Engineer: The site on this HIT-like protein mixes hydrophobic side chains with charged and polar loops, so a binder must cover the former while giving the latter suitable partners. Ours is an 88-residue minibinder.

The target sequence is: MHNNTYDNNNVFARIIRGELNTQKIYEDENVLAFNDISPSAPVHILVVPKKIGYISFHDFLEKASSKEISIFFKTIQKIASLKELDKNGYRLVTNIGSDALQEIFHFHVHILAGKSLGPILT

The starting binder is: GSSSGAGKPLSEEEKAENAEDLKEIMVDMFSEKNDQSKESRDLLEEHGLTKEQAYKKILEVAAKMGITRENLRGAARYLLPKAVEALQ

Structure prediction before any mutation:
Amino acid sequence: MHNNTYDNNNVFARIIRGELNTQKIYEDENVLAFNDISPSAPVHILVVPKKIGYISFHDFLEKASSKEISIFFKTIQKIASLKELDKNGYRLVTNIGSDALQEIFHFHVHILAGKSLGPILT
Amino acid sequence: GSSSGAGKPLSEEEKAENAEDLKEIMVDMFSEKNDQSKESRDLLEEHGLTKEQAYKKILEVAAKMGITRENLRGAARYLLPKAVEALQ
Repeated sequence: MHNNTYDNNNVFARIIRGELNTQKIYEDENVLAFNDISPSAPVHILVVPKKIGYISFHDFLEKASSKEISIFFKTIQKIASLKELDKNGYRLVTNIGSDALQEIFHFHVHILAGKSLGPILT
Repeated sequence: GSSSGAGKPLSEEEKAENAEDLKEIMVDMFSEKNDQSKESRDLLEEHGLTKEQAYKKILEVAAKMGITRENLRGAARYLLPKAVEALQ
């Protein structure tokens, strides 16, 4: 991994602490979801664990408990259902490392929906 | 001096790194080839601001918040509205 040390000053950590504003979609004690400020689709939601220290999918699965992992992904399903995205479908994306162009080193999953999204790679 | 800000110091080297990197990041943020560029330009126009003013204020906000090179690209689009607010 290009970055193996969690930086507490990354933008998503700051959003979780309330230092930067976002359009929140869902929040509980474990998960925060908010609209991407530069959306790539009519629905573009970012879903993050609120616990600090997970850089990407890779170390989240490595370090988090089975309960934390289950809660996180079931919460994504809950958010998709609340936004009624299951009717027409949605895409989940998470980027790990430089080949995937990861720019924010706090684990997050994109929910993309609201139009035909095109092929996986373009 | 008072020019260094509120007590989360970036080194002069870190500020210089941000200044260099933000030039390219701003090109991407304001590119005429994507719809987000129009929104960014409209935001500045609505508030009577130039790209130069936004550039300088984003650097100041990043320095105040302790945002370094490795986080700057991911943060920049979130810093633009904050920079605009600070210039009001």

Analyst: Every structure and binding effect discussed here is inferred by computation rather than measured.

Engineer: Is it true, as my colleague thinks, that Arg77→Ser/Lys82→Leu binds more poorly than the starting design?

Analyst: Yes, it is predicted to bind far more poorly. In binder helix 4, Arg77 forms a salt bridge with target Asp36 and lies against Ile37 and Ser38, while Lys82 rests on target Leu20. Serine lacks arginine's reach and charge, which may matter, but the variant has no reliable pose to inspect.

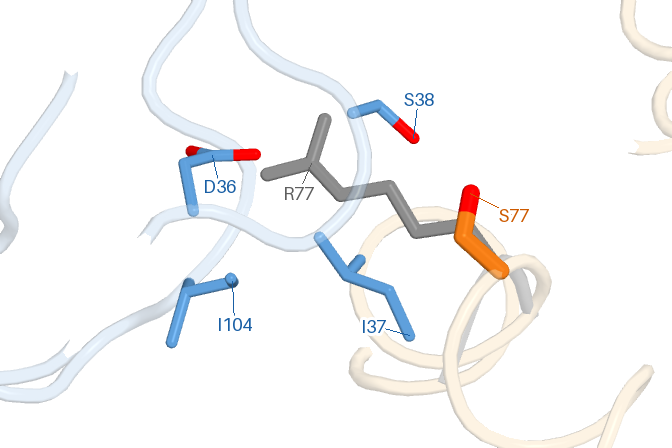
Arg77→Ser is overlaid on the earlier pose near target Asp36, Ile37 and Ser38, with the old side chain gray, the new orange and the target blue. The close-ups each come from a single predicted structure, whose polar contacts are dashed; a bond that most other predictions lack is treated as absent in the text.

Engineer: Rank Thr68→Phe/Asn71→Lys against the start: which binds more strongly?

Analyst: The start, by a wide predicted margin. The binder's loop residue Thr68 grazes target Asp7, while Asn71 in helix 4 hydrogen-bonds to Asp7 and rests on target Asn10. The larger replacements may not fit, although the variant's placement is uncertain.

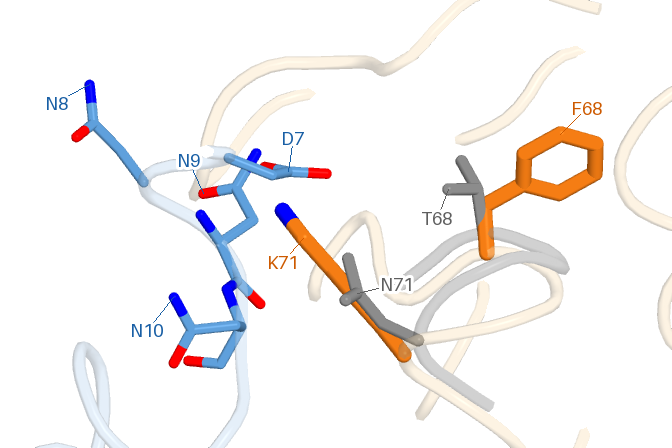
Thr68→Phe/Asn71→Lys is overlaid on the earlier pose near target Asp7 and Asn10.

Engineer: Does Arg77→Asp/Lys82→Ala compromise recognition of the target?

Analyst: Yes, predicted recognition suffers. Aspartate would put a negative charge near target Asp36, and alanine offers target Leu20 less surface. Either could hurt, and no dependable pose shows what happens.

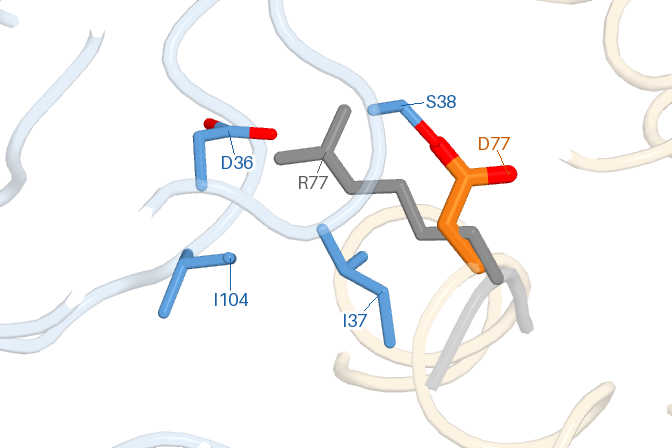
Arg77→Asp is shown with target Asp36, Ile37 and Ser38.

Engineer: Will Asn71→Lys/Gly74→Leu let the binder engage more strongly?

Analyst: No, it is expected to engage far less strongly. Gly74 in helix 4 brushes target Val11, Glu103 and Ile104. Leucine might crowd that spot, and lysine might disrupt the bond to target Asp7, but the new contacts are unresolved.

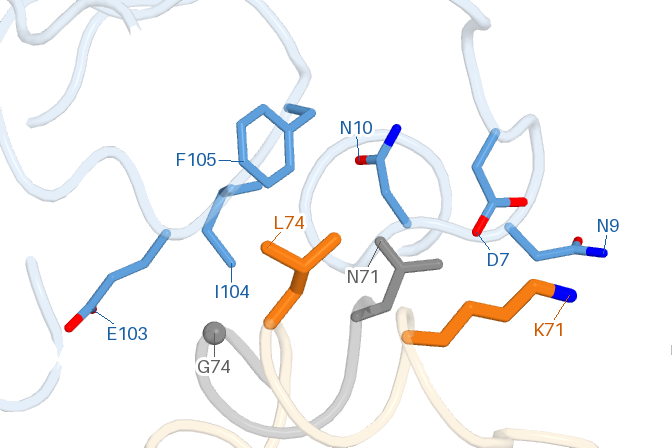
Asn71→Lys/Gly74→Leu is shown with target Asp7, Asn10, Glu103 and Ile104.

Engineer: My colleague thinks Lys8→Tyr/Met65→Gln binds more poorly than the start. Do you agree?

Analyst: Yes, the predicted loss is large. Lys8, in a binder loop, has no lasting target contact. Met65 in helix 3 nestles against target Arg14 and Leu20, and its backbone hydrogen-bonds to Arg14. Polar glutamine may pack less well there, though paired mutations and an uncertain pose leave that open.

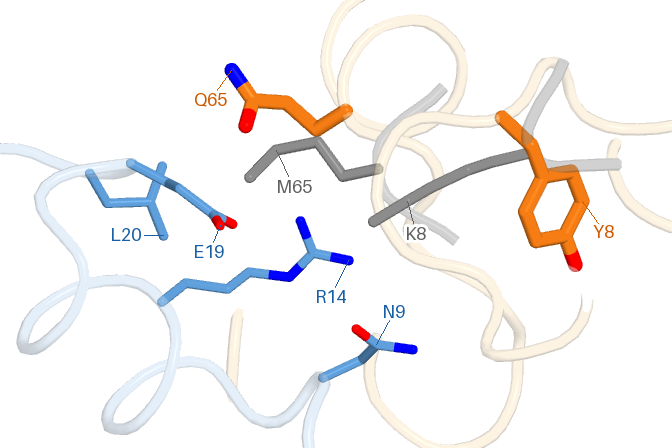
Lys8→Tyr/Met65→Gln is shown with target Asn9, Arg14 and Leu20.

Engineer: Which binds more strongly, Gln36→Thr/Pro81→His or the start?

Analyst: The predictions favor the start. Binder Gln36 in helix 2 hydrogen-bonds to the backbone of target Ser38, and Pro81 in helix 4 skims target Ile37. Threonine may be too short or histidine too bulky, but the variant cannot be placed reliably.

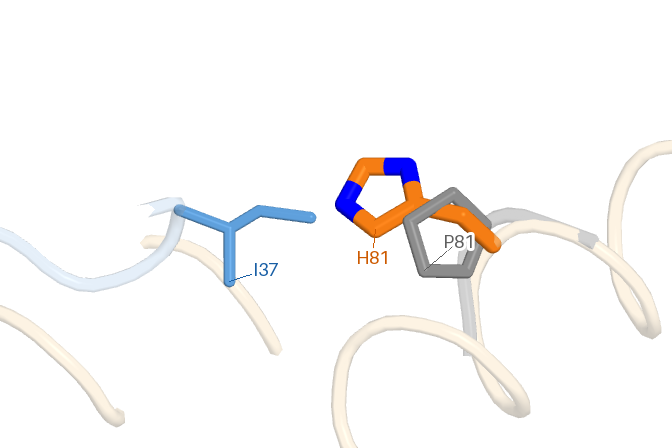
Pro81→His is overlaid on the earlier pose beside target Ile37.

Engineer: Does Met65→Asp/Lys82→Asn compromise recognition?

Analyst: Yes, severely, according to the prediction. Both original side chains lay nonpolar surface against target Leu20. Short polar replacements probably cover it poorly, although no trustworthy pose confirms this.

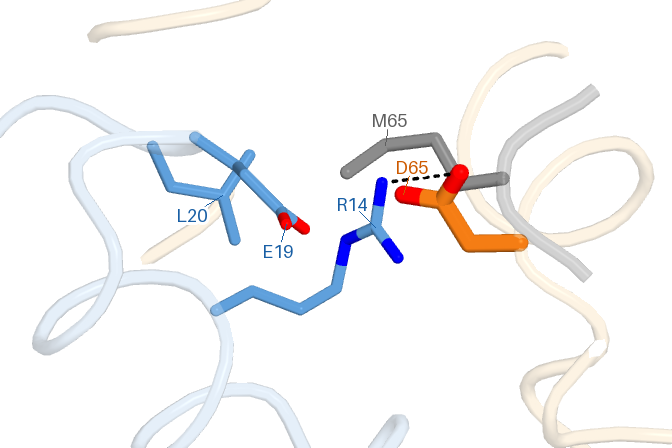
Met65→Asp is shown with target Arg14, Glu19 and Leu20.

Engineer: Will Met65→Glu/Asn71→Ser strengthen engagement?

Analyst: No, computed binding is weaker. Glutamate could in principle pair with target Arg14, but no clear pose emerges. Giving up methionine's packing or asparagine's bond to target Asp7 may be the cost.

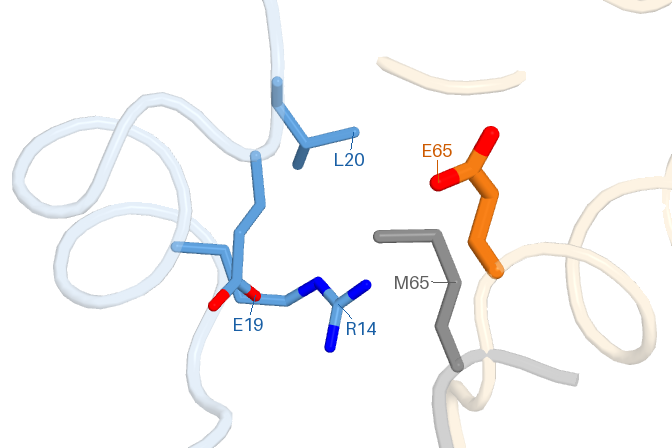
Met65→Glu is shown with target Arg14, Glu19 and Leu20.

Engineer: Is Ile67→Glu/Asn71→Leu a poorer binder, as my colleague suspects?

Analyst: Yes, it is predicted to be far poorer. The binder's loop residue Ile67 lightly touches target Asn9 and Arg14, and a leucine side chain at 71 cannot hydrogen-bond to target Asp7. The pose is again uncertain. Every replacement of Asn71 so far loses ground, though always alongside another mutation.

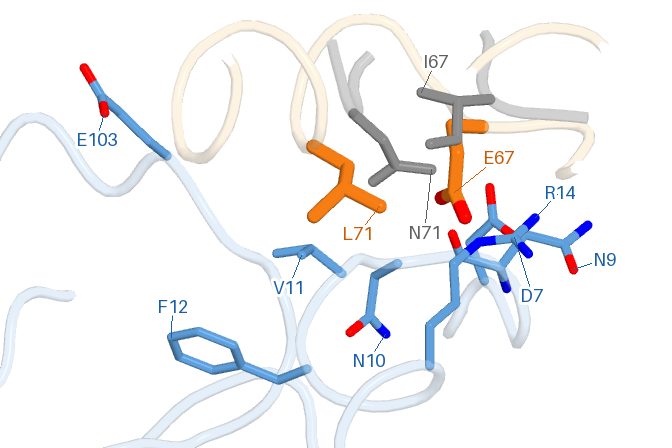
Ile67→Glu/Asn71→Leu is overlaid on the earlier pose near target Asp7, Asn9, Asn10 and Arg14.

Engineer: Rank Arg73→Pro against the start: which is stronger?

Analyst: Neither; their predicted binding looks equivalent, so Arg73 stays. This helix 4 arginine leans on target Glu103, which proline scarcely reaches. That contact seems to contribute little.

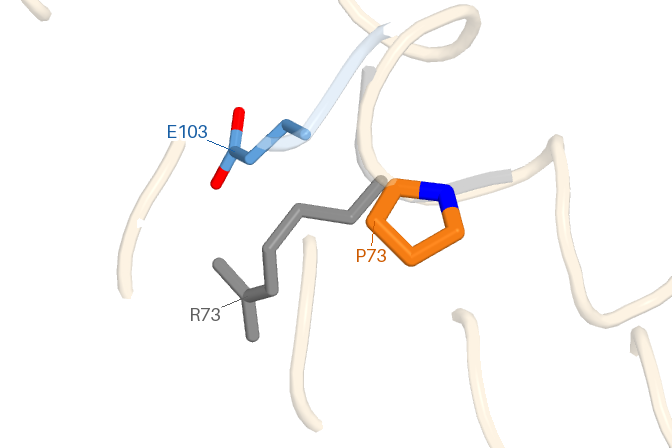
Arg73→Pro is shown with target Glu103.

Engineer: Does Glu39→Phe compromise recognition?

Analyst: No, predicted recognition improves, making this the best design so far. Glu39 in helix 2 has no stable target contact, whereas phenylalanine settles against target Ile37 and Ser38, plausibly burying nonpolar surface. Binder Arg77 also trades its packing against Ser38 for a hydrogen bond and gains a salt bridge to target Glu103, so some benefit may be indirect.

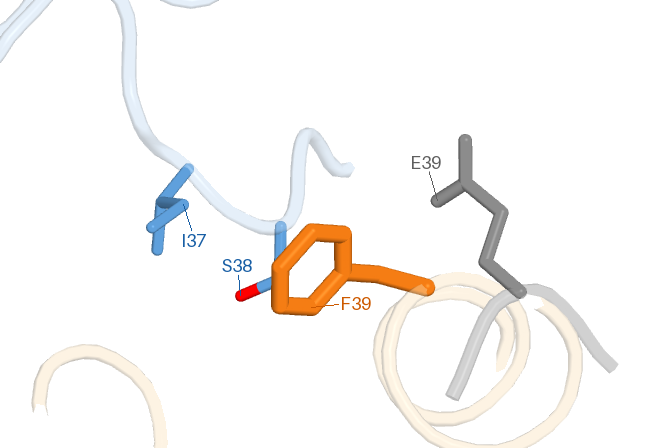
Glu39→Phe is shown with target Ile37 and Ser38.

Engineer: With Phe39 carried forward, will Ala6→Gly let the binder engage more strongly?

Analyst: No, about as strongly in the prediction, so Ala6 stays. This loop alanine has no persistent target contact, and glycine merely brushes target Arg14, apparently too lightly to matter.

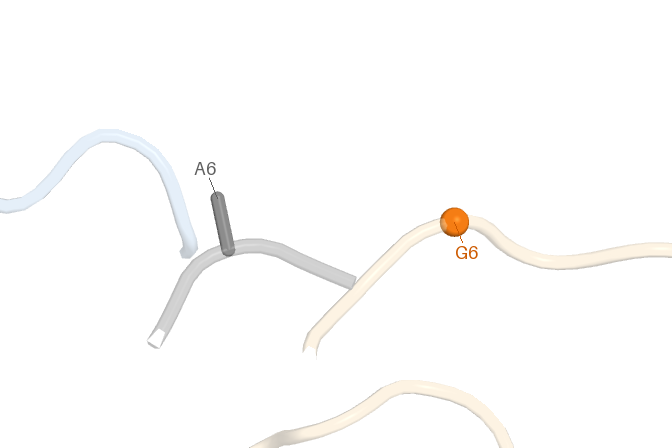
Ala6→Gly is shown with the old binder overlaid on the new pose and no target residue close enough to draw.

Engineer: My colleague expects Gln36→Arg/Lys82→Leu to bind more poorly than the best design so far. Is that so?

Analyst: No, it is predicted to bind more strongly, and both mutations carry forward. Going into this round, binder Gln36 lies against target Ser38 and Ser40 and hydrogen-bonds to Ser40. Arg36 instead hydrogen-bonds to Ser38 and takes over the salt bridge to target Asp36 from binder Arg77. Leu82 keeps only a faint contact with target Leu20. The arginine is the likelier contributor, but this round does not separate the two.

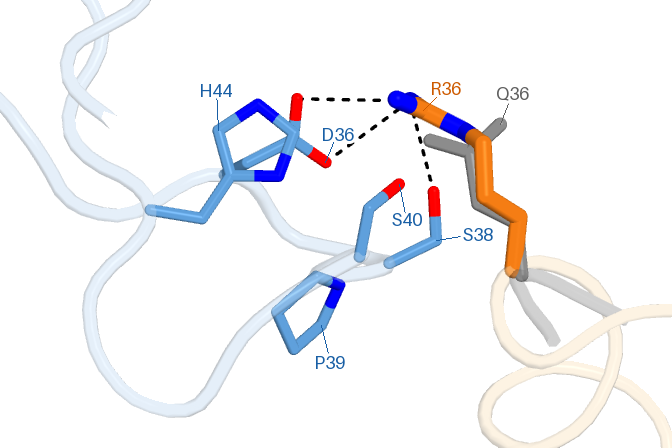
Gln36→Arg is shown with target Asp36, Ser38 and Ser40.

Engineer: Which binds more strongly, Met65→Glu/Arg77→Pro or the best design so far?

Analyst: The best design so far has the stronger predicted binding. Glu65 keeps the backbone bond to target Arg14 and adds a salt bridge, but loses methionine's packing on Arg14 and Leu20. Pro77 only skims target Ile37 and Ser38, giving up the Ser38 hydrogen bond and the Glu103 salt bridge, and it may strain helix 4. Binder Arg36 now rests on Ser38 and shifts its hydrogen bond to target Ser40. The new charge pair apparently cannot repay these losses.

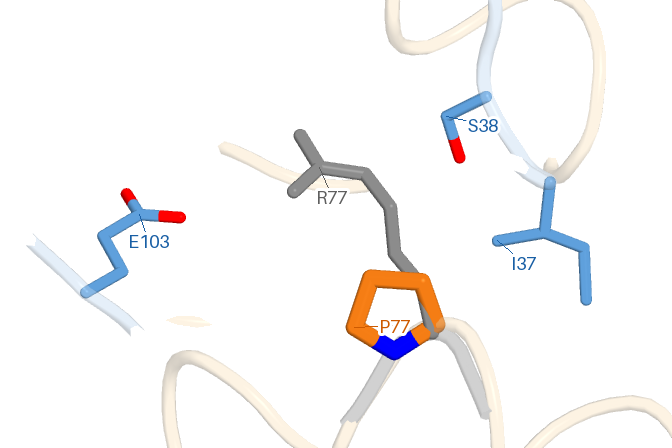
Arg77→Pro is shown with target Ile37, Ser38 and Glu103.

Engineer: Does Arg36→Leu compromise recognition?

Analyst: Yes, predicted recognition falls sharply. Leucine sits against target Ser40 but supplies neither the salt bridge to target Asp36 nor the hydrogen bond to Ser38. As a lone mutation, it suggests that hydrophobic contact cannot replace arginine's polar interactions with this loop.

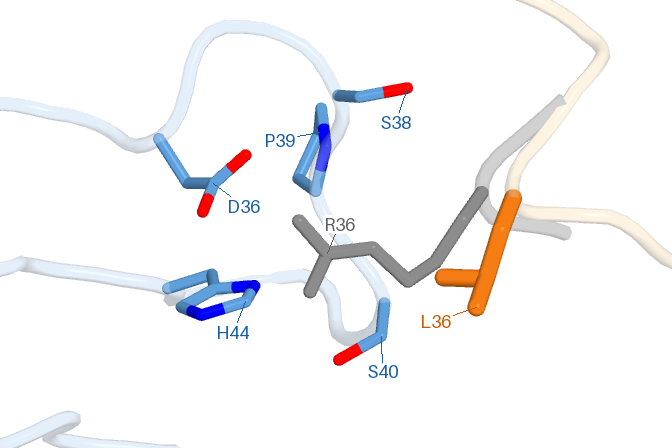
Arg36→Leu is shown with target Asp36, Ser38 and Ser40.

Engineer: Will Met65→Thr/Ile67→Val strengthen engagement?

Analyst: No, modelled binding weakens. Thr65 keeps the backbone bond to target Arg14 and adds a hydrogen bond to it, but no longer packs against Arg14 or Leu20. Val67 grazes Arg14 just as isoleucine does, and binder Glu70 gains a hydrogen bond to target Asn3. Methionine's packing may be worth more than these added bonds, though position 65 is not changed alone.

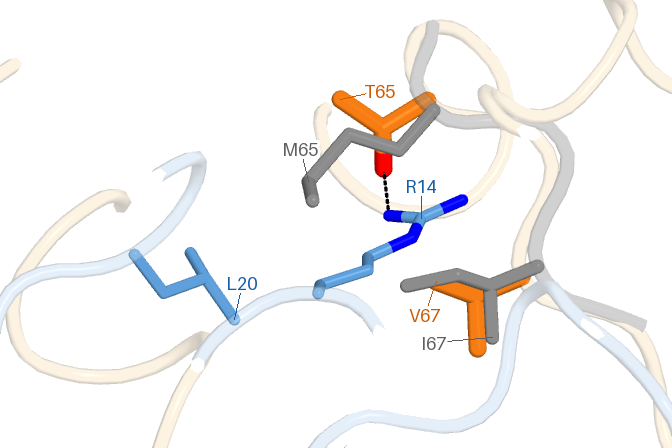
Met65→Thr/Ile67→Val is shown with target Arg14 and Leu20.

Engineer: My colleague thinks Asn71→Tyr binds more poorly than the best design so far. What is your opinion?

Analyst: The prediction agrees, and the loss is large. Tyrosine lies against target Asp7 and Phe105 but gives up the Asp7 hydrogen bond and the contact with Asn10. Together with the paired lysine, serine and leucine variants, this suggests that asparagine's size and bonding geometry suit the spot.

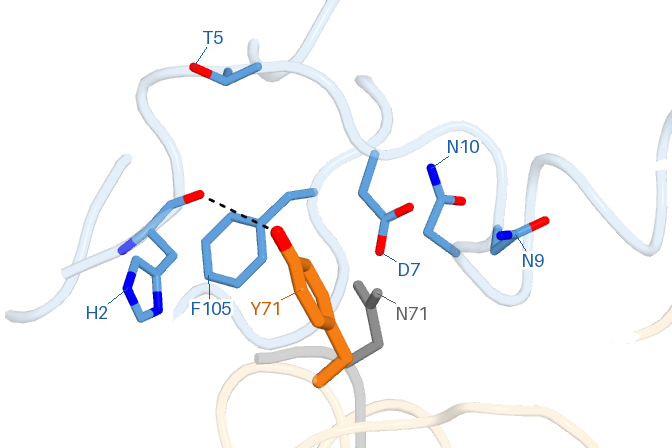
Asn71→Tyr is shown with target Asp7, Asn10 and Phe105.

Engineer: Rank Asp35→Pro/Glu70→Leu against the best design so far: which is stronger?

Analyst: The variant is predicted to be stronger, so both mutations are kept. In helix 4, Glu70 hardly reaches target Phe105, whereas leucine nestles among target Met1, Asn3, Asp7 and Phe105. In helix 2, Asp35 brushes target Pro39 and Lys115, and proline keeps only the light Pro39 contact. Better packing at 70 and less negative charge near Asp7 could explain the gain, but proline may contribute too.

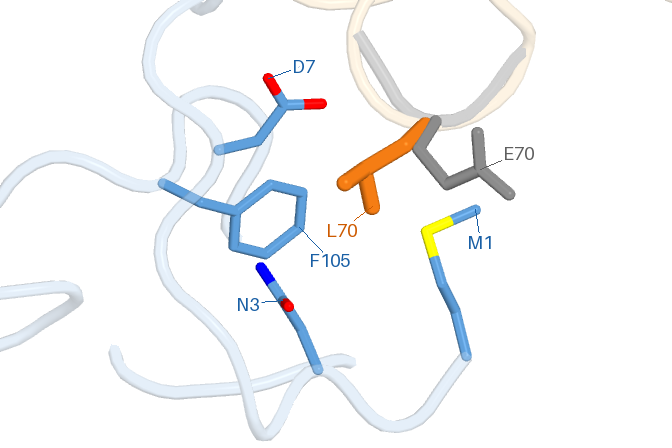
Glu70→Leu is shown with target Met1, Asn3, Asp7 and Phe105.

Engineer: Which design is best overall?

Analyst: The one carrying Asp35→Pro/Gln36→Arg/Glu39→Phe/Glu70→Leu/Lys82→Leu. Its predicted binding is far better than the start's, and its interface is modelled with confidence.

Its sequence is: GSSSGAGKPLSEEEKAENAEDLKEIMVDMFSEKNPRSKFSRDLLEEHGLTKEQAYKKILEVAAKMGITRLNLRGAARYLLPLAVEALQ

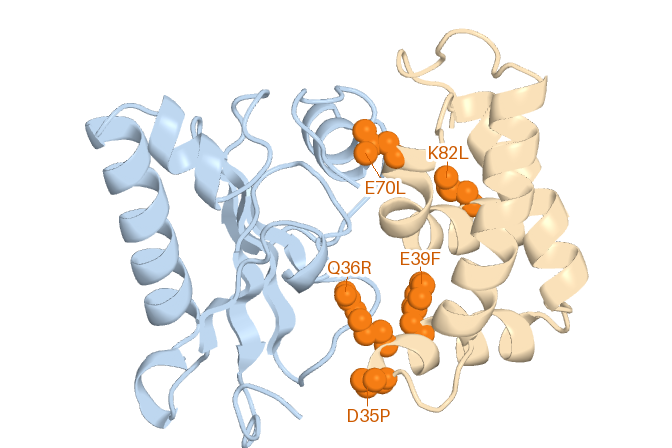
The final complex has the target in pale blue and the binder in pale orange, with side chains that differ from the start as orange spheres.

Engineer: What does this target want from a binder?

Analyst: Along the target loop from Asp36 to Ser38, the predictions favor arginine at binder position 36 for charge pairing and hydrogen bonding, and phenylalanine at 39 for packing. They also favor asparagine at 71, bonded to target Asp7.

With support only from paired mutations, they favor methionine at 65 against target Arg14 and Leu20, leucine at 70 by target Met1 and Phe105, and arginine at 77 reaching target Ser38 and Glu103. Binder Tyr78 covers target Val11, Phe12, Ile15 and Ile37, although no round tests it.

The predictions argue against leucine at 36 and tyrosine at 71 and, less directly, against polar replacements at 65, bulk at 74 and losing the arginine at 77.